Nanobody design against a Mucilaginibacter DUF4468 protein

An arginine on one of the target's strands sits at the heart of this site, between acidic and basic side chains of the nanobody's CDR3. The target is a DUF4468 domain-containing protein from Mucilaginibacter. All structures and binding effects here come from computer prediction, with no laboratory measurement.

Target: MMKYLYVLILLVFYNSSFAQQINGVEGLQIGKTESEVLSALKIDPSVVIDGSLKTMKFIEKNKDKVFKVIYDPLSPLVKSILDSKLDLDASLNKLYIKKCKDAVSYSIPKYEVYGTTLNNIILTFYKGSLIKILTVDSKGDNNQFLAVFESKYGEGEVNESKSVLDACGNYSLSKSNTWKTGDPDILAINVKHDYCIKEDDQPKQVIENRFVIQYSALYEAMLACAKTGETIR

Starting nanobody: QVQLQESGGGLVQAGGSLRLSCVASGRISSETVMVWFRQAPGKERKFVAAIYEDATSYAESVKGRFTISRDNAKNTVHLQMNSLKPEDTAVYYCHSFNLDIRPEYWGKGTQVTVSS

This is the structural model for those sequences.
Amino acid sequence: MMKYLYVLILLVFYNSSFAQQINGVEGLQIGKTESEVLSALKIDPSVVIDGSLKTMKFIEKNKDKVFKVIYDPLSPLVKSILDSKLDLDASLNKLYIKKCKDAVSYSIPKYEVYGTTLNNIILTFYKGSLIKILTVDSKGDNNQFLAVFESKYGEGEVNESKSVLDACGNYSLSKSNTWKTGDPDILAINVKHDYCIKEDDQPKQVIENRFVIQYSALYEAMLACAKTGETIR
Amino acid sequence: QVQLQESGGGLVQAGGSLRLSCVASGRISSETVMVWFRQAPGKERKFVAAIYEDATSYAESVKGRFTISRDNAKNTVHLQMNSLKPEDTAVYYCHSFNLDIRPEYWGKGTQVTVSS
């Protein structure tokens, strides 16, 4: 009797604790408010700088500070590829995120998580809730975070593909790792691009990782809101 | 993961028409560019047409002859190919590229053969 009860308790406990869930990384959790997230980061709201009123030179000189930003998903490299390969000039004005009054983004230089440092963080809030965590890393600063994240959750579902030709005449390489999050509306993904550019006619290899946890349906709602707002130039 | 499947290829006489379709297995985000590429035997893949929301772009060699369109309700992109020429003979690939997160996906391709 006691032996069967023990087995039944183990089965119930084992099953109830087995579901994998990814909603964020420690204090950075999808659905949390601005105040909850800034508190978790130990950031006093009074030190946040409005980056929309600053030049890029000022932001680069102050890269250890927290900024409110208008997030633009297009990098200069992506714009250059689109212009040179796809001839989408008229469409590029539609690719900028227009102002949505219910949205705000923060640029956070770093956050200590899982015993490592997560660098170059963009947090996006919509209607007061965190809907997207993004990092962009072309210097390998997040390699240890990614290794720890994979140790914790596995490598996820892996997809590798060749992209278009890069500036050096090679196919650029794309690798994505997509994790099951326990919520079909939450995407957790890392995308690694490995490509070559030319600087002063010299080849330069670039490896970029974009790590994302987002509430995709709310992010689409924010993009739709942004289309009704004023264009920022 | 997104899976892309092309259809509608085949053999057609010069001057004829074909309509290619590309069906995605998952919902395509509003930040995704859908692209057609083609690859002739012994050559590299070349850009044909792209669509982002309601904006389109075409390679010069196909302007006025090809039309790309999108049916978001069916997660489908089409390439209407008119006035086909023997030099349009290639494997046509569907490609998706997300402008923010940047994952990329390729279909397996569909053969188009234009006889003179």

Residues are numbered sequentially along each chain, not by an antibody scheme. Each mutant is made from the incumbent, the best design so far.

D100E lengthens the binder's CDR3 Asp100, which forms salt bridges with target Lys132 and Arg210, hydrogen bonds to Tyr71 and Tyr219, and rests against Pro73. Relative to the incumbent, it is predicted to disfavor complex formation. Glutamate keeps Lys132 and Tyr219 and reaches Leu134, but loses Tyr71, Pro73 and the Arg210 salt bridge. A charge held farther out probably fits this pocket poorly, and Asp100 stays.

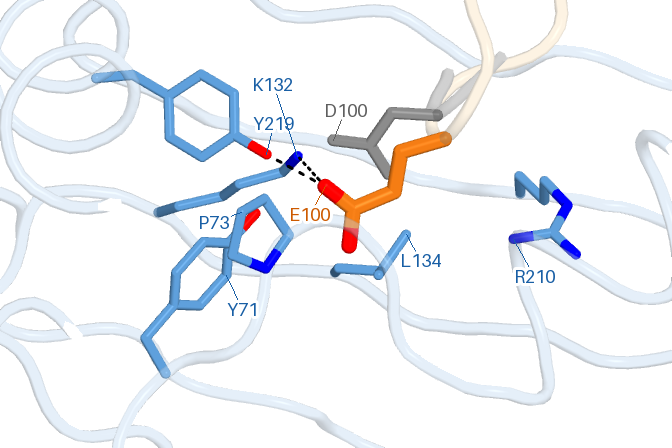
D100E, with the old side chain in gray, the new one in orange, and target residues including Tyr71, Lys132 and Arg210 in blue. Only one of the repeated predictions is pictured each time, with dashes for its possible hydrogen bonds; only those that persist from model to model count as bonds in the text.

E31L replaces a CDR1 glutamate that lies against target Leu223. Grafting it onto the incumbent improves the modelled grip. Leucine keeps Leu223 and adds Pro73, while binder Ser29 gains a hydrogen bond to target Glu220. The likely benefit is taking a charge out of a nonpolar spot. This mutant becomes the incumbent.

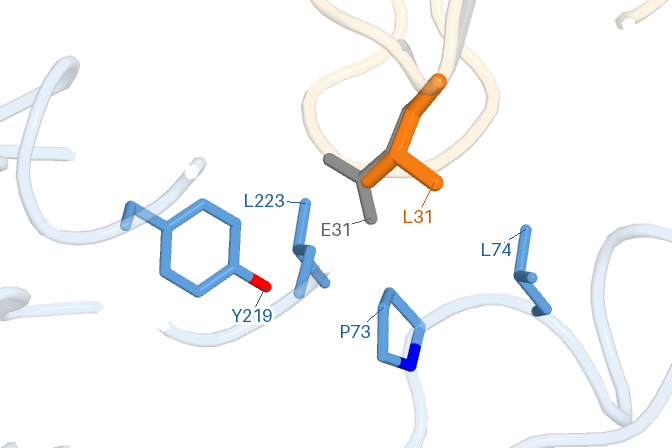
E31L beside target Pro73 and Leu223.

P103V changes a CDR3 proline that rests on target Ile189 and Val191. Once it is made, the predicted interaction strengthens. Valine touches the same pair, so the contacts do not explain the gain; a less constrained backbone may help. The edit is carried forward.

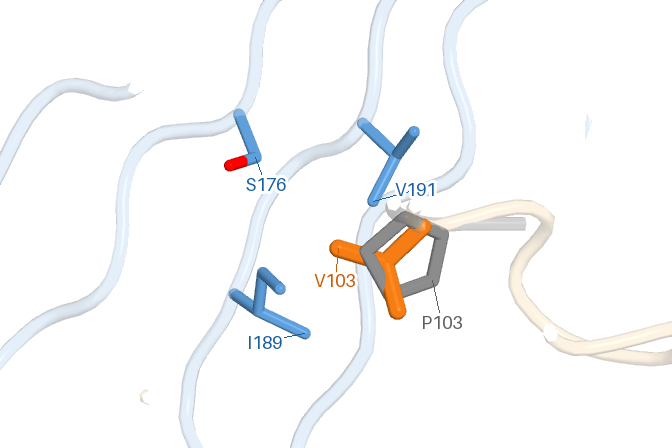
P103V beside target Ile189 and Val191.

L31A trims the binder leucine lying against target Pro73 and Leu223. If tested, it should come out level with the incumbent. Alanine only grazes Tyr219 and Leu223, suggesting that losing the glutamate matters more than leucine's packing. Leu31 stays.

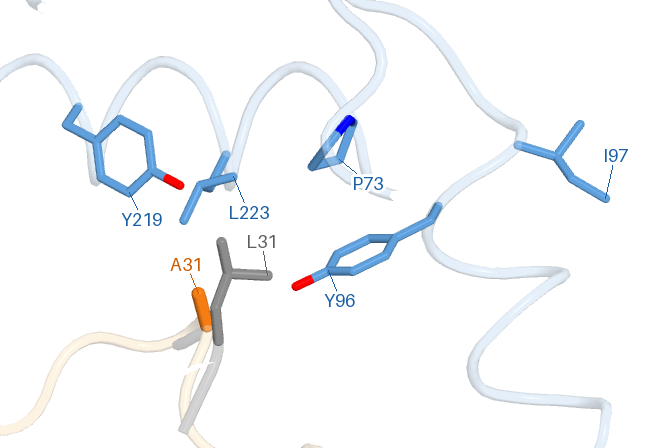
L31A near target Pro73, Tyr219 and Leu223.

Y105H swaps a CDR3 tyrosine that just brushes target Asn159 and Ile189. By prediction, it appears neutral. Histidine keeps only a faint contact with Asn159, so this ring probably contributes little. The edit is set aside.

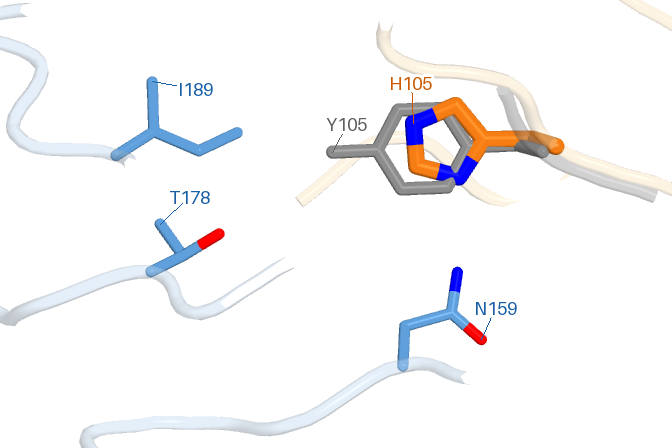
Y105H near target Asn159 and Ile189.

Y52W enlarges the CDR2 ring that leans on target Leu95. The variant shows unchanged computed binding. Tryptophan adds Leu74, but binder Ser57 and Phe97 lose packing elsewhere, which may offset it. Tyr52 remains.

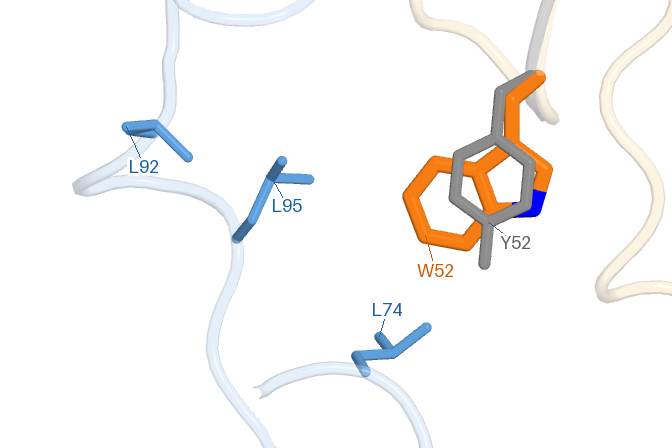
Y52W beside target Leu74 and Leu95.

L31W puts a large aromatic where the binder's leucine meets target Pro73 and Leu223. Against the incumbent, it seems to disfavor the modelled complex. Tryptophan keeps both contacts and adds Leu74 and Ile97, so more contact is not necessarily better; the ring may be too bulky to settle comfortably. It is dropped.

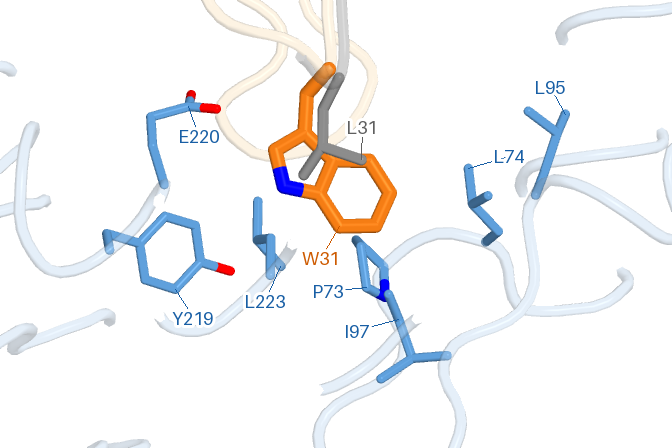
L31W among target Pro73, Leu74, Ile97 and Leu223.

S29P removes a CDR1 serine that hydrogen bonds to target Glu220. Adding it to the incumbent leaves the predicted grip unchanged. Proline hardly reaches Glu220, but neighboring binder Ser30 also bonds to that glutamate and may suffice. Ser29 is kept.

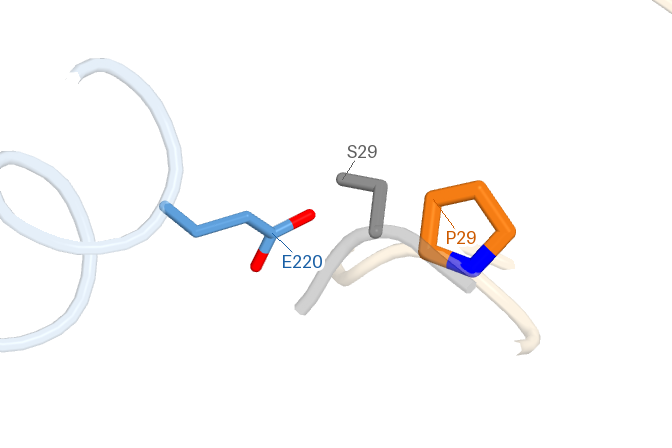
S29P near target Glu220.

E53V replaces the CDR2 glutamate that forms a salt bridge with target Lys227. With it in place, the computed interaction is preserved. Valine makes no lasting contact, so the bridge seems to be worth little, as is common for ion pairs exposed to water. Glu53 stays.

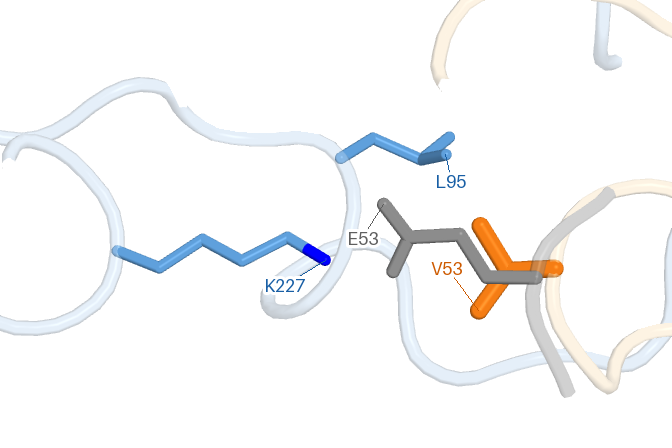
E53V near target Leu95 and Lys227.

Y58F removes the hydroxyl from a CDR2 tyrosine that skims target Asp87. It is expected to finish level with the incumbent. Phenylalanine has no consistent contact, and the position is probably too peripheral to matter. The incumbent stands.

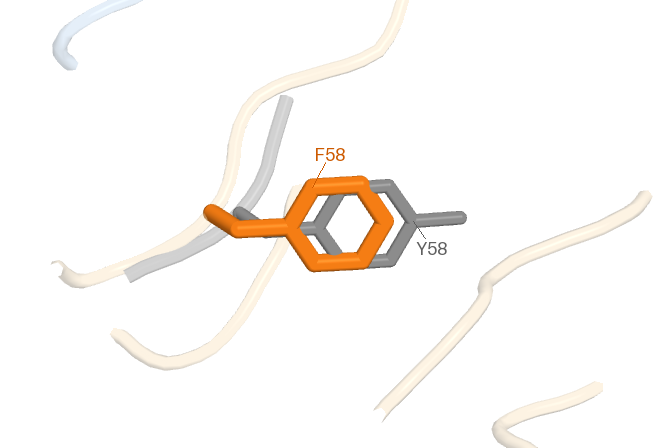
Y58F, with no target residue close enough to be drawn.

L31I changes the branching of the binder side chain against target Pro73 and Leu223. The edit appears neutral for predicted binding. Isoleucine touches the same pair, consistent with a spot that accepts small or medium aliphatic residues. Leu31 is retained.

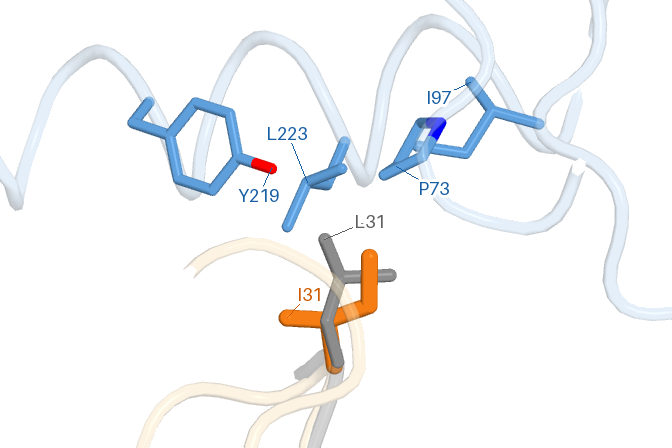
L31I beside target Pro73 and Leu223.

L99A shortens a CDR3 leucine that sits against target Leu74 and Leu82. The variant shows no change in modelled binding. Alanine gives up both contacts, while binder Phe97 trades target Leu82 for Ile81. The leucine's packing therefore looks dispensable in this pose, though the edit is not adopted.

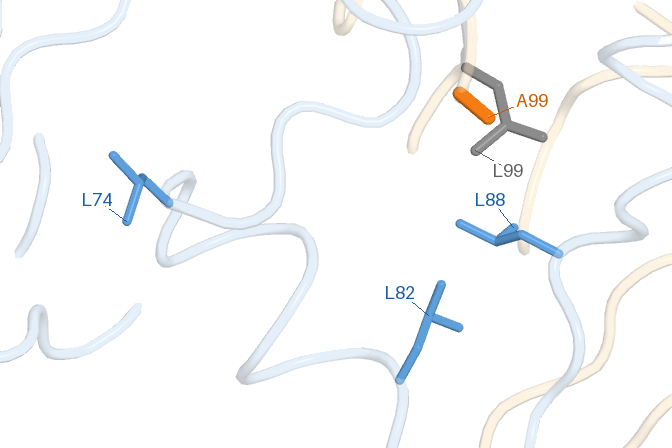
L99A near target Leu74, Leu82 and Leu88.

D100Q removes the charge of binder Asp100, which in this incumbent pairs with target Lys132, bonds to Tyr71 and Tyr219, and touches Pro73. It seems to leave predicted complex formation unaffected. Glutamine hydrogen bonds to Lys132 and Tyr219, keeps the backbone bond to Arg210, and exchanges Tyr71 and Pro73 for Leu134. Since it is as long as glutamate, length alone cannot explain D100E; a neutral amide may tolerate the extended position better. Asp100 stays.

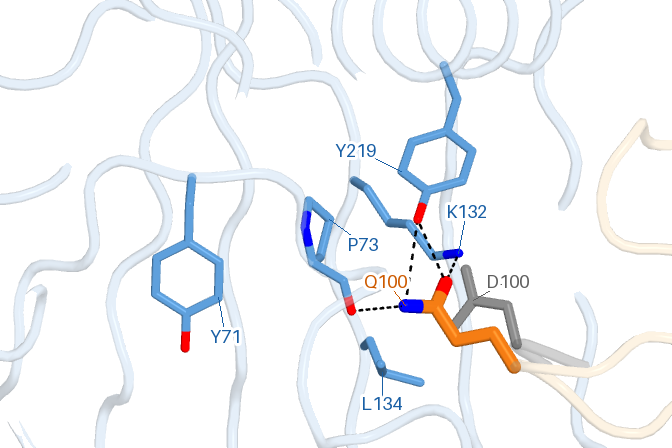
D100Q among target Tyr71, Lys132, Leu134 and Tyr219.

H95I replaces a histidine at the base of CDR3 that has no stable target contact. Grafting it onto the incumbent tightens the predicted grip. Isoleucine only grazes target Leu77, but the pose shifts. Binder Val35 now packs against target Ile81 and binder Phe37 against Leu77, while binder Tyr52 leaves Leu95 and binder Arg45 comes near the like charge of Lys162. The gain probably comes from reseating a more hydrophobic face on the target's helix. This mutant is the new incumbent.

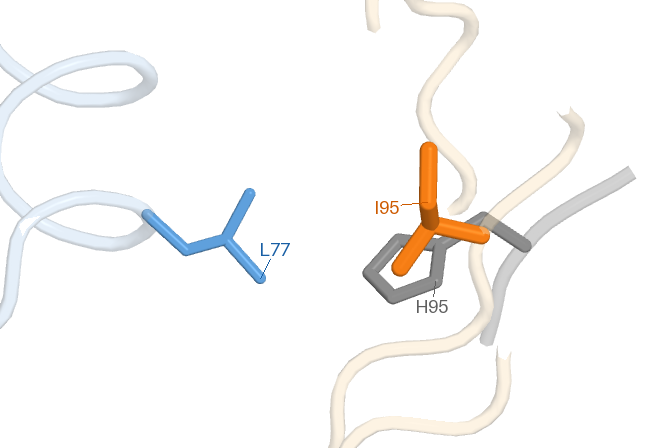
H95I near target Leu77.

F97V shrinks a CDR3 phenylalanine lying on target Leu77 and Val78. After the swap, the modelled interaction holds at the incumbent's level. Valine keeps only Leu77, while binder Val33 picks up target Ile81, perhaps in compensation. Phe97 remains.

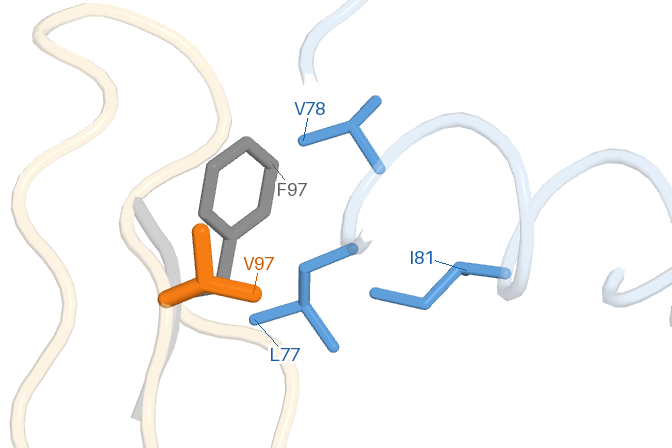
F97V near target Leu77, Val78 and Ile81.

V103P restores proline where the binder's valine rests on target Ile189 and Val191. It is expected to come out behind the incumbent. Proline again touches the same pair, but binder Leu99 loses its backbone hydrogen bond to target Tyr71. With P103V, this suggests that the ring holds CDR3 in a less suitable shape. Val103 stays.

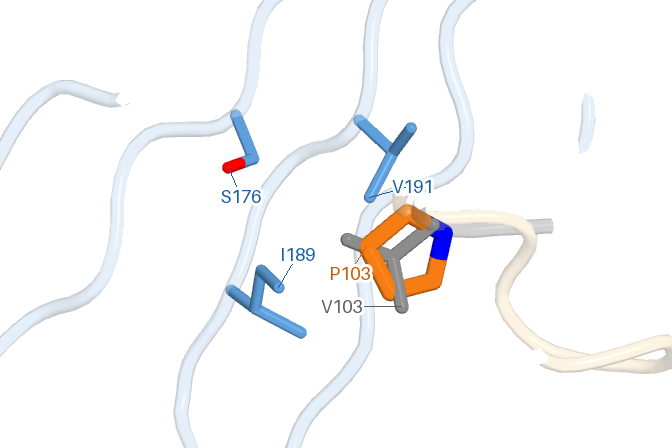
V103P beside target Ile189 and Val191.

L99I alters binder Leu99, which in the shifted pose nestles against target Phe67, Tyr71 and Leu88 and bonds to Tyr71 through its backbone. Its computed effect on binding appears neutral. Isoleucine contacts Ser91 and Leu95 instead, so this region seems to offer interchangeable packing. The edit is not kept.

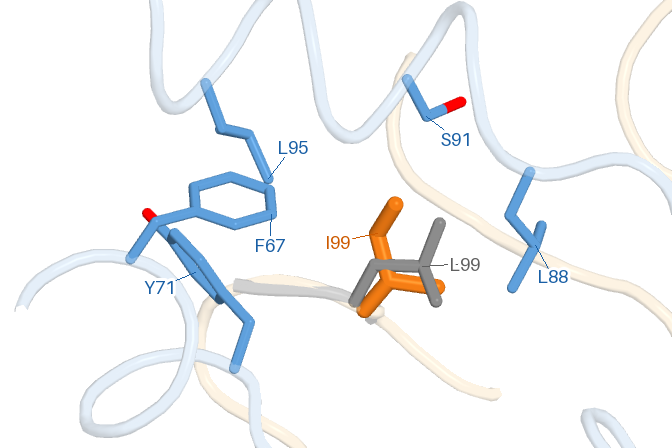
L99I among target Phe67, Tyr71, Leu88, Ser91 and Leu95.

The best design overall is E31L/H95I/P103V, predicted to bind far better than the start and with a confidently modelled interface.

Final nanobody: QVQLQESGGGLVQAGGSLRLSCVASGRISSLTVMVWFRQAPGKERKFVAAIYEDATSYAESVKGRFTISRDNAKNTVHLQMNSLKPEDTAVYYCISFNLDIRVEYWGKGTQVTVSS

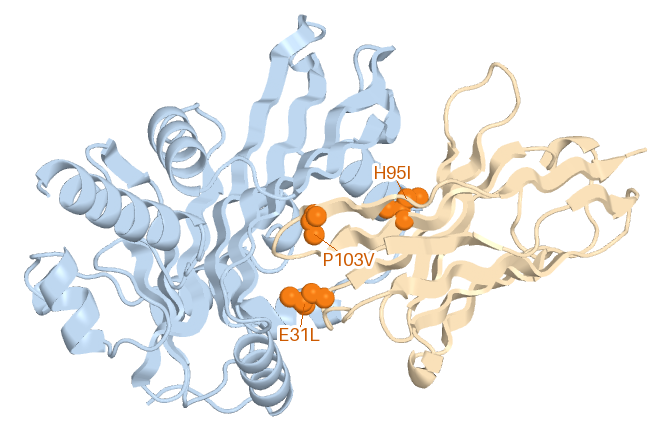
The final complex, with the target in pale blue, the binder in pale orange, and side chains that differ from the start as orange spheres.

The predictions favor a binder that combines a polar anchor in CDR3 with modest hydrophobic packing. Binder position 100 suits aspartate or glutamine, bonding to target Lys132, Tyr219 and Arg210. Position 103 prefers valine over target Ile189 and Val191. Position 31 suits alanine, leucine or isoleucine near target Leu223, and isoleucine at 95 favors a pose with binder Val35 and Phe37 on target Ile81 and Leu77. Binder Ile101, Arg102 and Glu104 also lie in the core, against target Val212, Glu208 and Ser163 respectively, but are never varied.

The predictions argue against glutamate at binder position 100, glutamate or tryptophan at 31, proline at 103 and histidine at 95. The single edits tried at 29, 52, 53, 58, 97, 99 and 105 make little computed difference, so those positions appear to leave more freedom.